# Fitting an antibody Fv to prophage pi2 protein 23

How does an antibody grip a surface where opposite charges, small hydroxyl groups and aromatic rings lie side by side? This site on prophage pi2 protein 23 presents all of them, largely on loops. Polar groups need partners to replace the water they lose, while rings need nonpolar cover.

No binder here has been made or tested; all structures and binding effects are predictions.

Target: MMSDKRQGWLAELKAGDLVIIEYPRSSSTVKKVDKITPTGRINIESYVFNQNGLAMGWDYSAPRLAQYSTEAHQKIKDYRKRNVLALELRNKNFKSLPLEKLVKIKEIIEGSGDE

Starting Fv: VH: EVQLVESGGGLVQPGGSLRLSCAASGFTFSDFFMNWVRQAPGKGLEWVGEIKILLDGMTTHYAESVKGRFTISRDDSKNSLYLQMNSLKTEDTAVYYCARGDGGTAPPKDYGGTKNPWGQGTTVTVSS VL: DIVMTQTPLSLSVTPGQPASISCKSSQSLLDNFGITWLNWVLQKPGQSPQRLIYEVSNRASGVPDRFSGSGSGTDFTLKISRVEAEDVGVYYCMQLLSNPTFGQGTKLEIK

Backbone model:
């Protein structure tokens, strides 16, 4: 009665394939498909996505699946690395650094102003 | 059951500092954005600021009225949200609420039934 | 920041009668995923705020079906089909497209 009506790239997904999960207000993640049900639902960890790639069971903007690519995966990794480094720098106690180091840090940040 | 419990409110002089805490339980704290919202006596709700999740670098955003004076942080290992308030003004007098944000990587649906994603508030009074 | 404007700021309603609250945003709340980031929040007397409606028209868990939300773009409405005594409080619209902002609030009272 209910059938798998996935279309396009979603119809080609199988268990073990990589996908991108896009969140409306958060960074994307890369995950493996755990299972495809007979009705075309896509199970990934605790998430269930419908046959259109929209997460089910959310009472606000649901995450969506996007097609995996090596290029998109690398961008996600780079963004994550940037976020971790920025957090580490934000938490650094700059008052404990020698004046010479503070001057150099400021020059690096301001000297490349447009980069 | 989702619970958010604020603490650290009190009476403080203008120019002073105060640190608020919010203890969270009943949900996966690390997967949700968190907000501080305040309400001055007899006034409406005012968003104070937001902190995102680790995936987003725990990026913070603030209302203009508090920018440069308030700092939001979180400790996901302790399920705790913090608000450091410096250079306090009489206009900062309010009840401060901790609120679970509508962003992040976890389902926003209340776990364990109909739970309010807001705490009960802690009162900050800034006066001489 | 996105400015949220509510009207009226005060309502006095006979029990059993409908109520309607308008909220206008200074810009569209529709994102590029097709999601409109408009919520309604209720603060009952002496209580902390609670979520009422999310994404324009979806009731939060435990919210009675006499509450309904509608609208699109910049114009939004909250309706209560039959006001009850427990509905008294201050209703806020709230946007989440960017840094969250609230409307001024609409105080609902029983006549």

HC and LC mark the binder's heavy and light chains, each numbered sequentially rather than by an antibody scheme.

## Design 1: HC F33→L and A106→W

HC F33 in CDR-H1 lies against target R25 and S26, while HC A106 in CDR-H3 grazes target W58 and Y60. Together, the mutations are predicted to strongly disfavor binding and are dropped.

No reliable pose emerges. Losing a flat ring or crowding in a tryptophan could each be responsible.

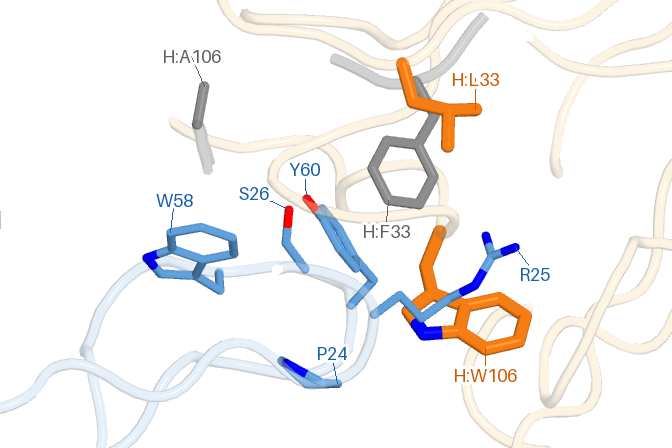
HC A106→W and F33→L are overlaid on the earlier pose, with old side chains gray, new ones orange, and target P24, R25, S26, W58 and Y60 blue. Dashes in these pictures mark polar contacts in a single prediction; a bond that most other predictions lack is treated as absent in the text.

## Design 2: HC T114→G

HC T114 in CDR-H3 has no lasting target contact. The variant is expected to keep about the same affinity, so the starting Fv remains the working design.

The glycine brushes target D59 and Y60. Elsewhere, LC L96 gains a backbone hydrogen bond to target R25 while HC M58 leaves target L87, perhaps an even trade.

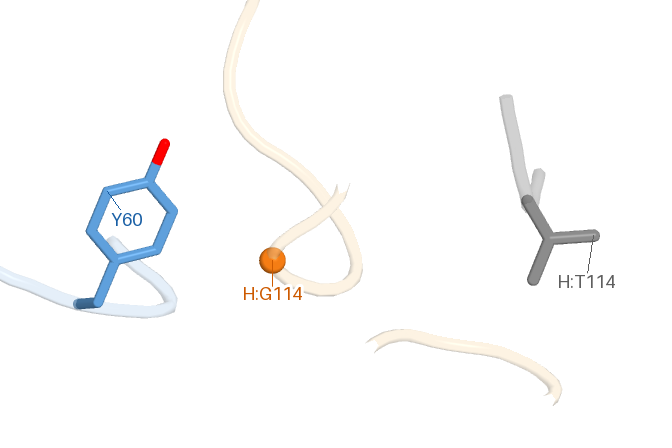
HC T114→G appears near target Y60, with the old binder overlaid on the new pose.

## Design 3: HC E50→D, K52→H and D56→E

In CDR-H2, HC E50 forms a salt bridge with target R25, HC K52 grazes that arginine, and HC D56 hydrogen-bonds to target S26 and S27. Predicted binding goes down, and the working design stands.

The variant cannot be placed with confidence. Both acids keep their charge, so their reach may matter, although the histidine could also be at fault.

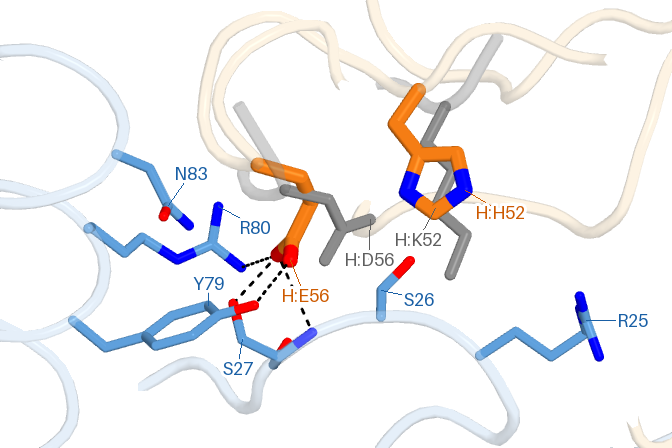
HC D56→E and K52→H are shown with target R25, S26, S27, Y79, R80 and N83.

## Design 4: HC T114→G and N116→Q

Neither CDR-H3 residue steadily touches the target. With both mutations, the Fv is modelled to bind more readily, and it becomes the working design.

The backbone of HC G114 hydrogen-bonds to target D59, while HC Q116 finds no steady partner. Since the glycine alone is neutral, the glutamine appears to contribute indirectly, perhaps by adjusting the base of the loop.

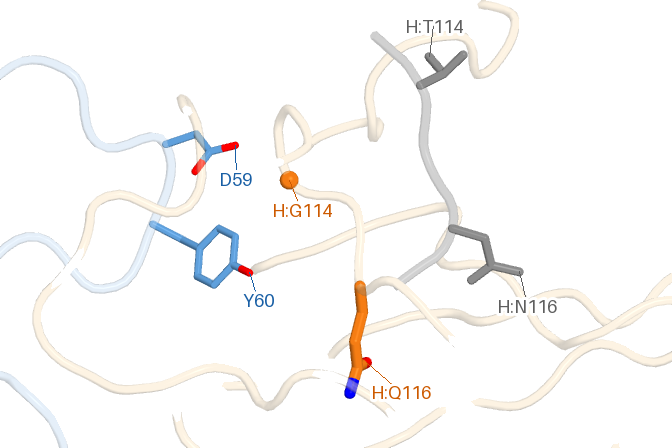
HC T114→G and N116→Q appear with target D59 and Y60, the old binder overlaid on the new pose.

## Design 5: HC F33→Y, HC I53→M and LC Y54→K

HC F33 rests on target R25 and S26, HC I53 in CDR-H2 skims target S26, and framework residue LC Y54 covers target D59 and Y60. With these mutations present, the binder's hold is expected to loosen, so none is kept.

HC Y33 packs against target R25 and hydrogen-bonds to its backbone, while HC M53 still skims target S26. LC K54 trades ring packing for a salt bridge with target D59. The new polar bonds may not repay the lost packing and the cost of shedding water.

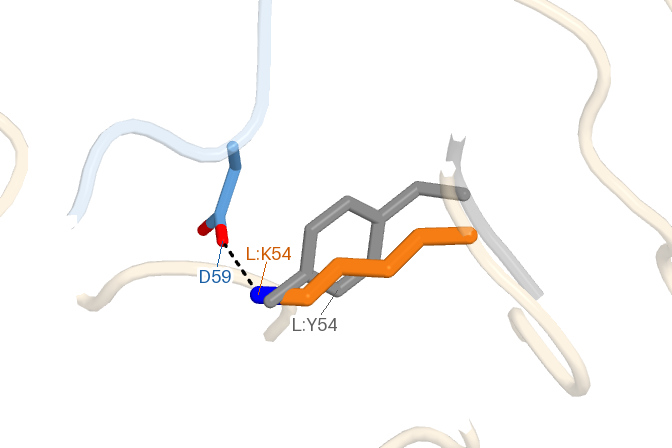
LC Y54→K appears with target D59, the old binder overlaid on the new pose.

## Design 6: HC E50→Q and G104→M

HC E50 pairs with target R25, and HC G104 in CDR-H3 lightly touches target Y23. This combination greatly hinders predicted binding and is discarded.

There is no dependable pose to inspect. Glutamine cannot form a salt bridge, and methionine adds bulk where glycine allows a tight turn; either could be costly.

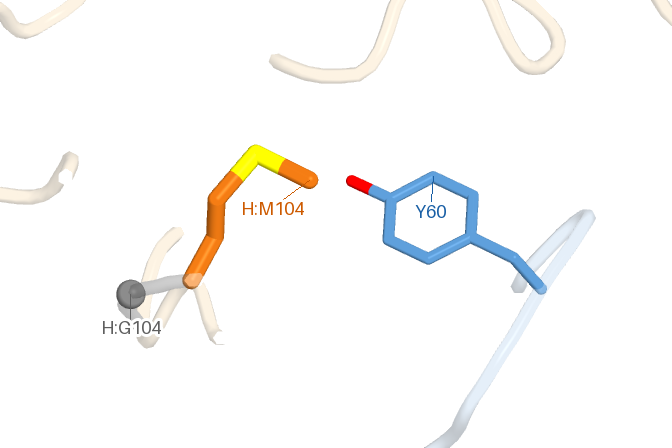
HC G104→M is shown with target Y60.

## Design 7: HC D31→K

HC D31 in CDR-H1 has no steady partner on the target. Reversing its charge is predicted to favor binding, and the lysine joins the working design.

HC K31 has no steady partner either, so contacts do not explain the gain. A longer-range electrostatic effect is one possibility.

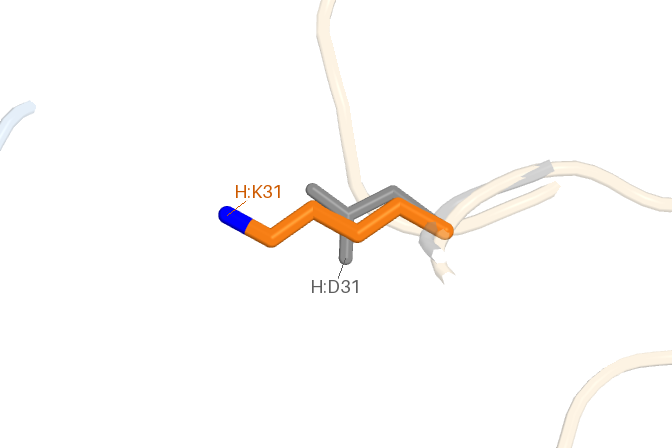
HC D31→K is shown with no target residue close enough to draw.

## Design 8: HC G101→L, HC D110→E and LC E55→N

HC G101 and D110 in CDR-H3 lack lasting contacts. LC E55 in CDR-L2 leans on target Y60 and hydrogen-bonds to the backbone of target S61. The variant is expected to gain affinity, and all three mutations are carried forward.

HC L101 brushes target Y60, HC E110 brushes target S46, and LC N55 hydrogen-bonds to target S61. Elsewhere, HC F32 meets target Y60, HC D102 bonds to target S61, and HC P108 shifts from target Y60 to G57, while HC P107 leaves target W58. The benefit may come from this repacking, or from removing a negative charge near target D59, but no single mutation can be credited.

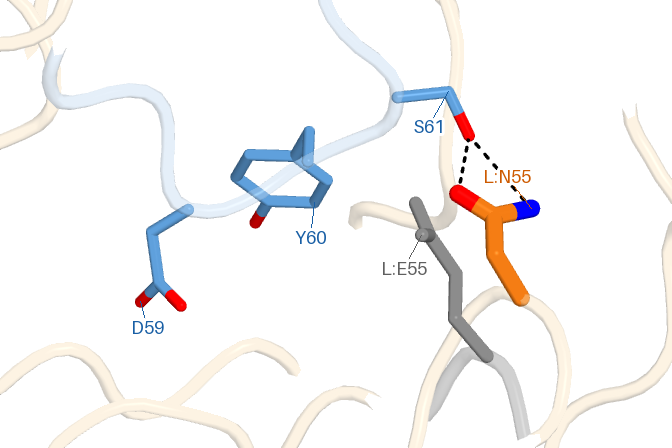
LC E55→N is shown with target D59, Y60 and S61.

## Design 9: HC F33→S, HC D56→Y and LC R59→K

HC F33 and D56 hold the target's R25–S27 loop, while LC R59 in CDR-L2 just reaches target D59. Computed binding falls far below that of the working design, which is retained.

The pose is uncertain. Removing a ring and replacing a compact hydrogen-bond acceptor with a bulky side chain plausibly spoils the fit to that loop.

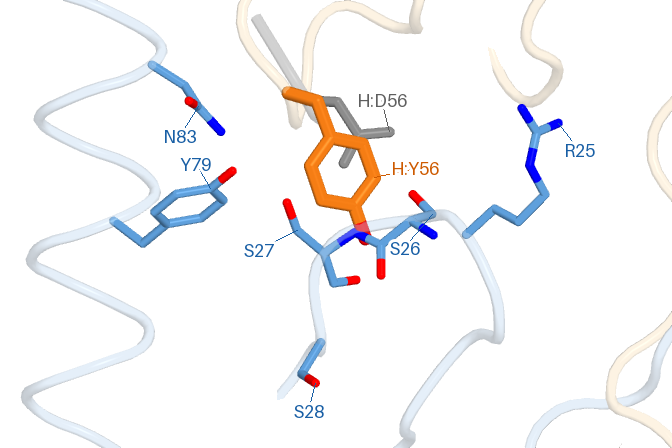
HC D56→Y is overlaid on the earlier pose near target R25, S26, S27, S28, Y79 and N83.

## Design 10: HC T105→P and A106→P

HC T105 in CDR-H3 sits against target Y23 and makes a backbone hydrogen bond to target Y47; HC A106 grazes target W58. With two prolines, the Fv is modelled to bind far less readily, and neither is kept.

HC P105 contacts target Y23 and S26 but lacks the hydrogen bond, and HC P106 presses on target W58. HC F32 loses target Y60, and HC K52 approaches the like-charged target R25. A stiffened loop may be displacing its neighbors.

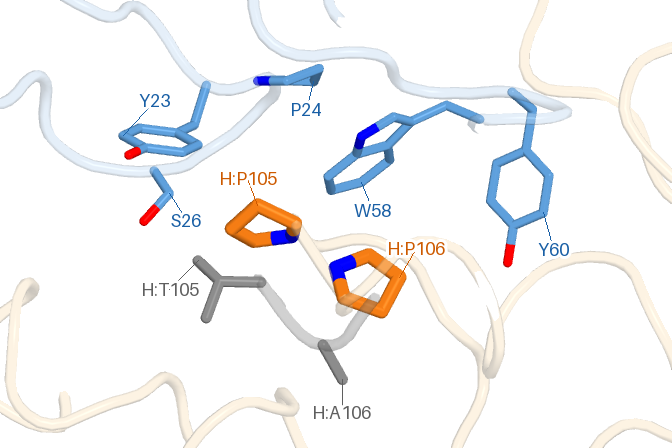
HC T105→P and A106→P appear with target Y23, P24, S26, W58 and Y60, the old binder overlaid on the new pose.

## Design 11: HC T105→P

Here only HC T105, the partner of target Y23 and Y47, changes. With this proline present, the predicted hold loosens sharply, so threonine stays.

Both local contacts survive, yet HC F32, L55 and D102 lose interactions with target Y60, N83 and S61, respectively. Threonine therefore seems to support a loop shape on which the wider interface depends.

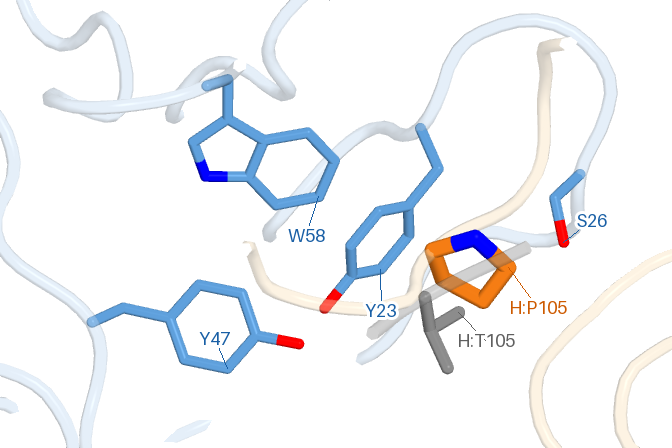
HC T105→P is shown with target Y23, S26, Y47 and W58.

## Design 12: HC T105→S and LC Y54→T

HC T105 engages target Y23 and Y47. LC Y54 covers target D59 and Y60 and hydrogen-bonds to the backbone of target W58. Shrinking both severely hinders computed binding, and the pair is dropped.

HC S105 keeps the local contacts, while LC T54 bonds to the backbone of target D59 without the ring's packing. HC D102 swaps its backbone bond to target R25 for a salt bridge, and HC F32 again loses target Y60. The missing methyl group, the missing ring or both may account for the decline.

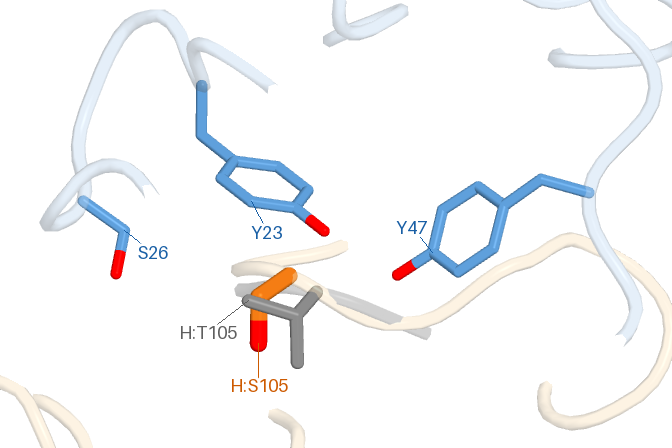
HC T105→S is shown with target Y23, S26 and Y47.

## Design 13: HC T105→P and LC F33→N

HC T105 meets target Y23 and Y47, while LC F33 in CDR-L1 holds target R64 by packing and a backbone hydrogen bond. The mutations are predicted to strongly disfavor binding and are not adopted.

Both new residues preserve those contacts, but HC F32 and D102 lose interactions with target Y60 and S61. The proline alone does similar harm, leaving the asparagine's effect unclear.

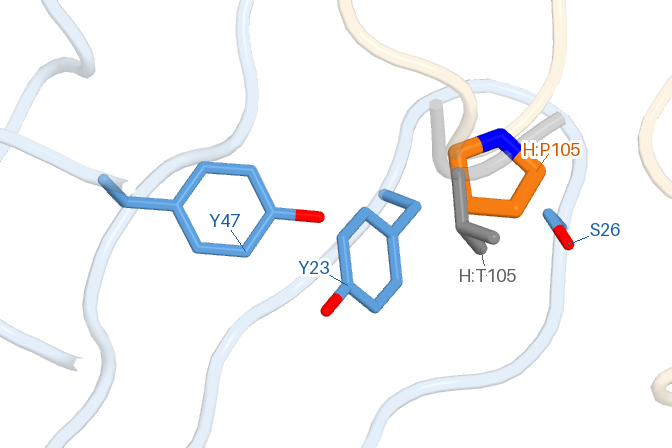
HC T105→P is drawn beside target Y23, S26 and Y47.

## Design 14: HC D56→T, HC Y111→W and LC F33→Q

HC D56 bonds to target S26 and S27, and LC F33 holds target R64. HC Y111 in CDR-H3 lies across target W58, D59 and Y60, hydrogen-bonding to the aspartate's backbone. The variant is expected to lose much affinity and is set aside.

HC T56 and W111 keep their packing but lose the hydrogen bonds, while LC Q33 bonds to target E22 instead of R64. Packing alone apparently cannot replace well-placed polar groups, though the three effects cannot be separated.

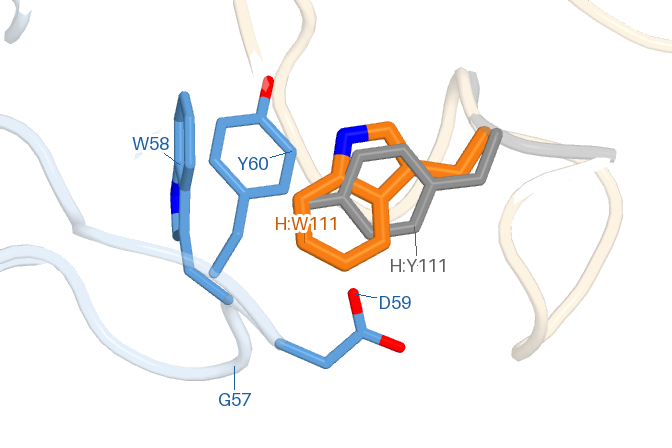
HC Y111→W is shown with target G57, W58, D59 and Y60.

## Design 15: HC F33→D, K52→S and T105→Y

HC F33 rests on target R25 and S26, HC K52 grazes target R25, and HC T105 meets target Y23 and Y47. Predicted binding drops steeply, and the working design is unchanged.

No trustworthy pose results. An acid may be a poor substitute for the ring, even beside an arginine, and tyrosine may distort CDR-H3.

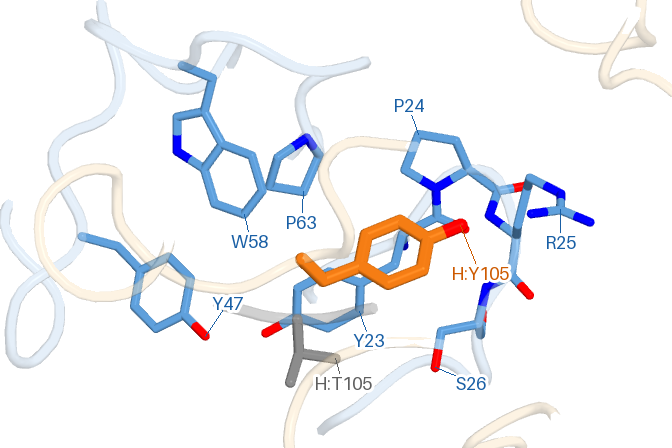
HC T105→Y is overlaid on the earlier pose near target Y23, P24, R25, S26, Y47, W58 and P63.

## The final design: HC D31→K, G101→L, D110→E, T114→G, N116→Q and LC E55→N

Design 8, which inherits the mutations of designs 4 and 7, is the best overall. It is predicted to bind far better than the starting Fv, and its interface is modelled with confidence.

Final Fv: VH: EVQLVESGGGLVQPGGSLRLSCAASGFTFSKFFMNWVRQAPGKGLEWVGEIKILLDGMTTHYAESVKGRFTISRDDSKNSLYLQMNSLKTEDTAVYYCARLDGGTAPPKEYGGGKQPWGQGTTVTVSS VL: DIVMTQTPLSLSVTPGQPASISCKSSQSLLDNFGITWLNWVLQKPGQSPQRLIYNVSNRASGVPDRFSGSGSGTDFTLKISRVEAEDVGVYYCMQLLSNPTFGQGTKLEIK

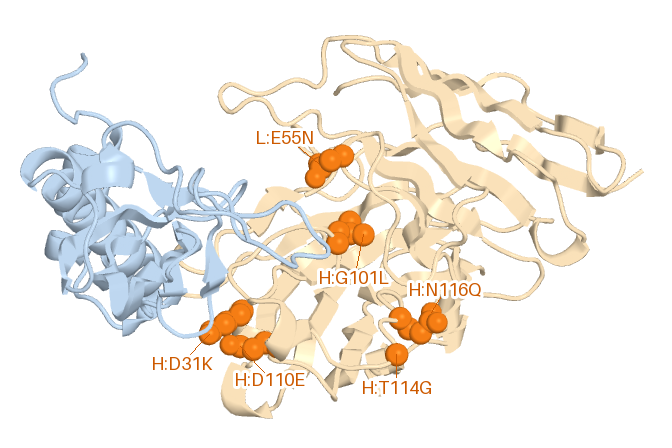
The final complex shows the target in pale blue and the binder in pale orange, with mutated side chains as orange spheres.

## What this target wants

At the target's R25–S27 loop, the predictions favor a phenyl ring at HC 33, glutamate at HC 50 for the salt bridge, and aspartate at HC 56 for the serines. Against target Y23 and Y47, they favor threonine at HC 105.

Along target W58–S61, they favor tyrosines that both pack and hydrogen-bond, at HC 111 and LC 54, with a neutral amide at LC 55. LC R51 pairs with target D59, while HC F32 and D102 engage target Y60 and S61. Most of these preferences rest on combined mutations or modelled contacts and remain tentative.

The predicted gains come mostly from positions with little direct contact, including lysine at HC 31 and the glycine–glutamine pair at HC 114 and 116. The predictions argue most clearly against proline at HC 105, and more cautiously against shrinking the rings at HC 33 and LC 54 or altering the CDR-H2 acids that contact the target.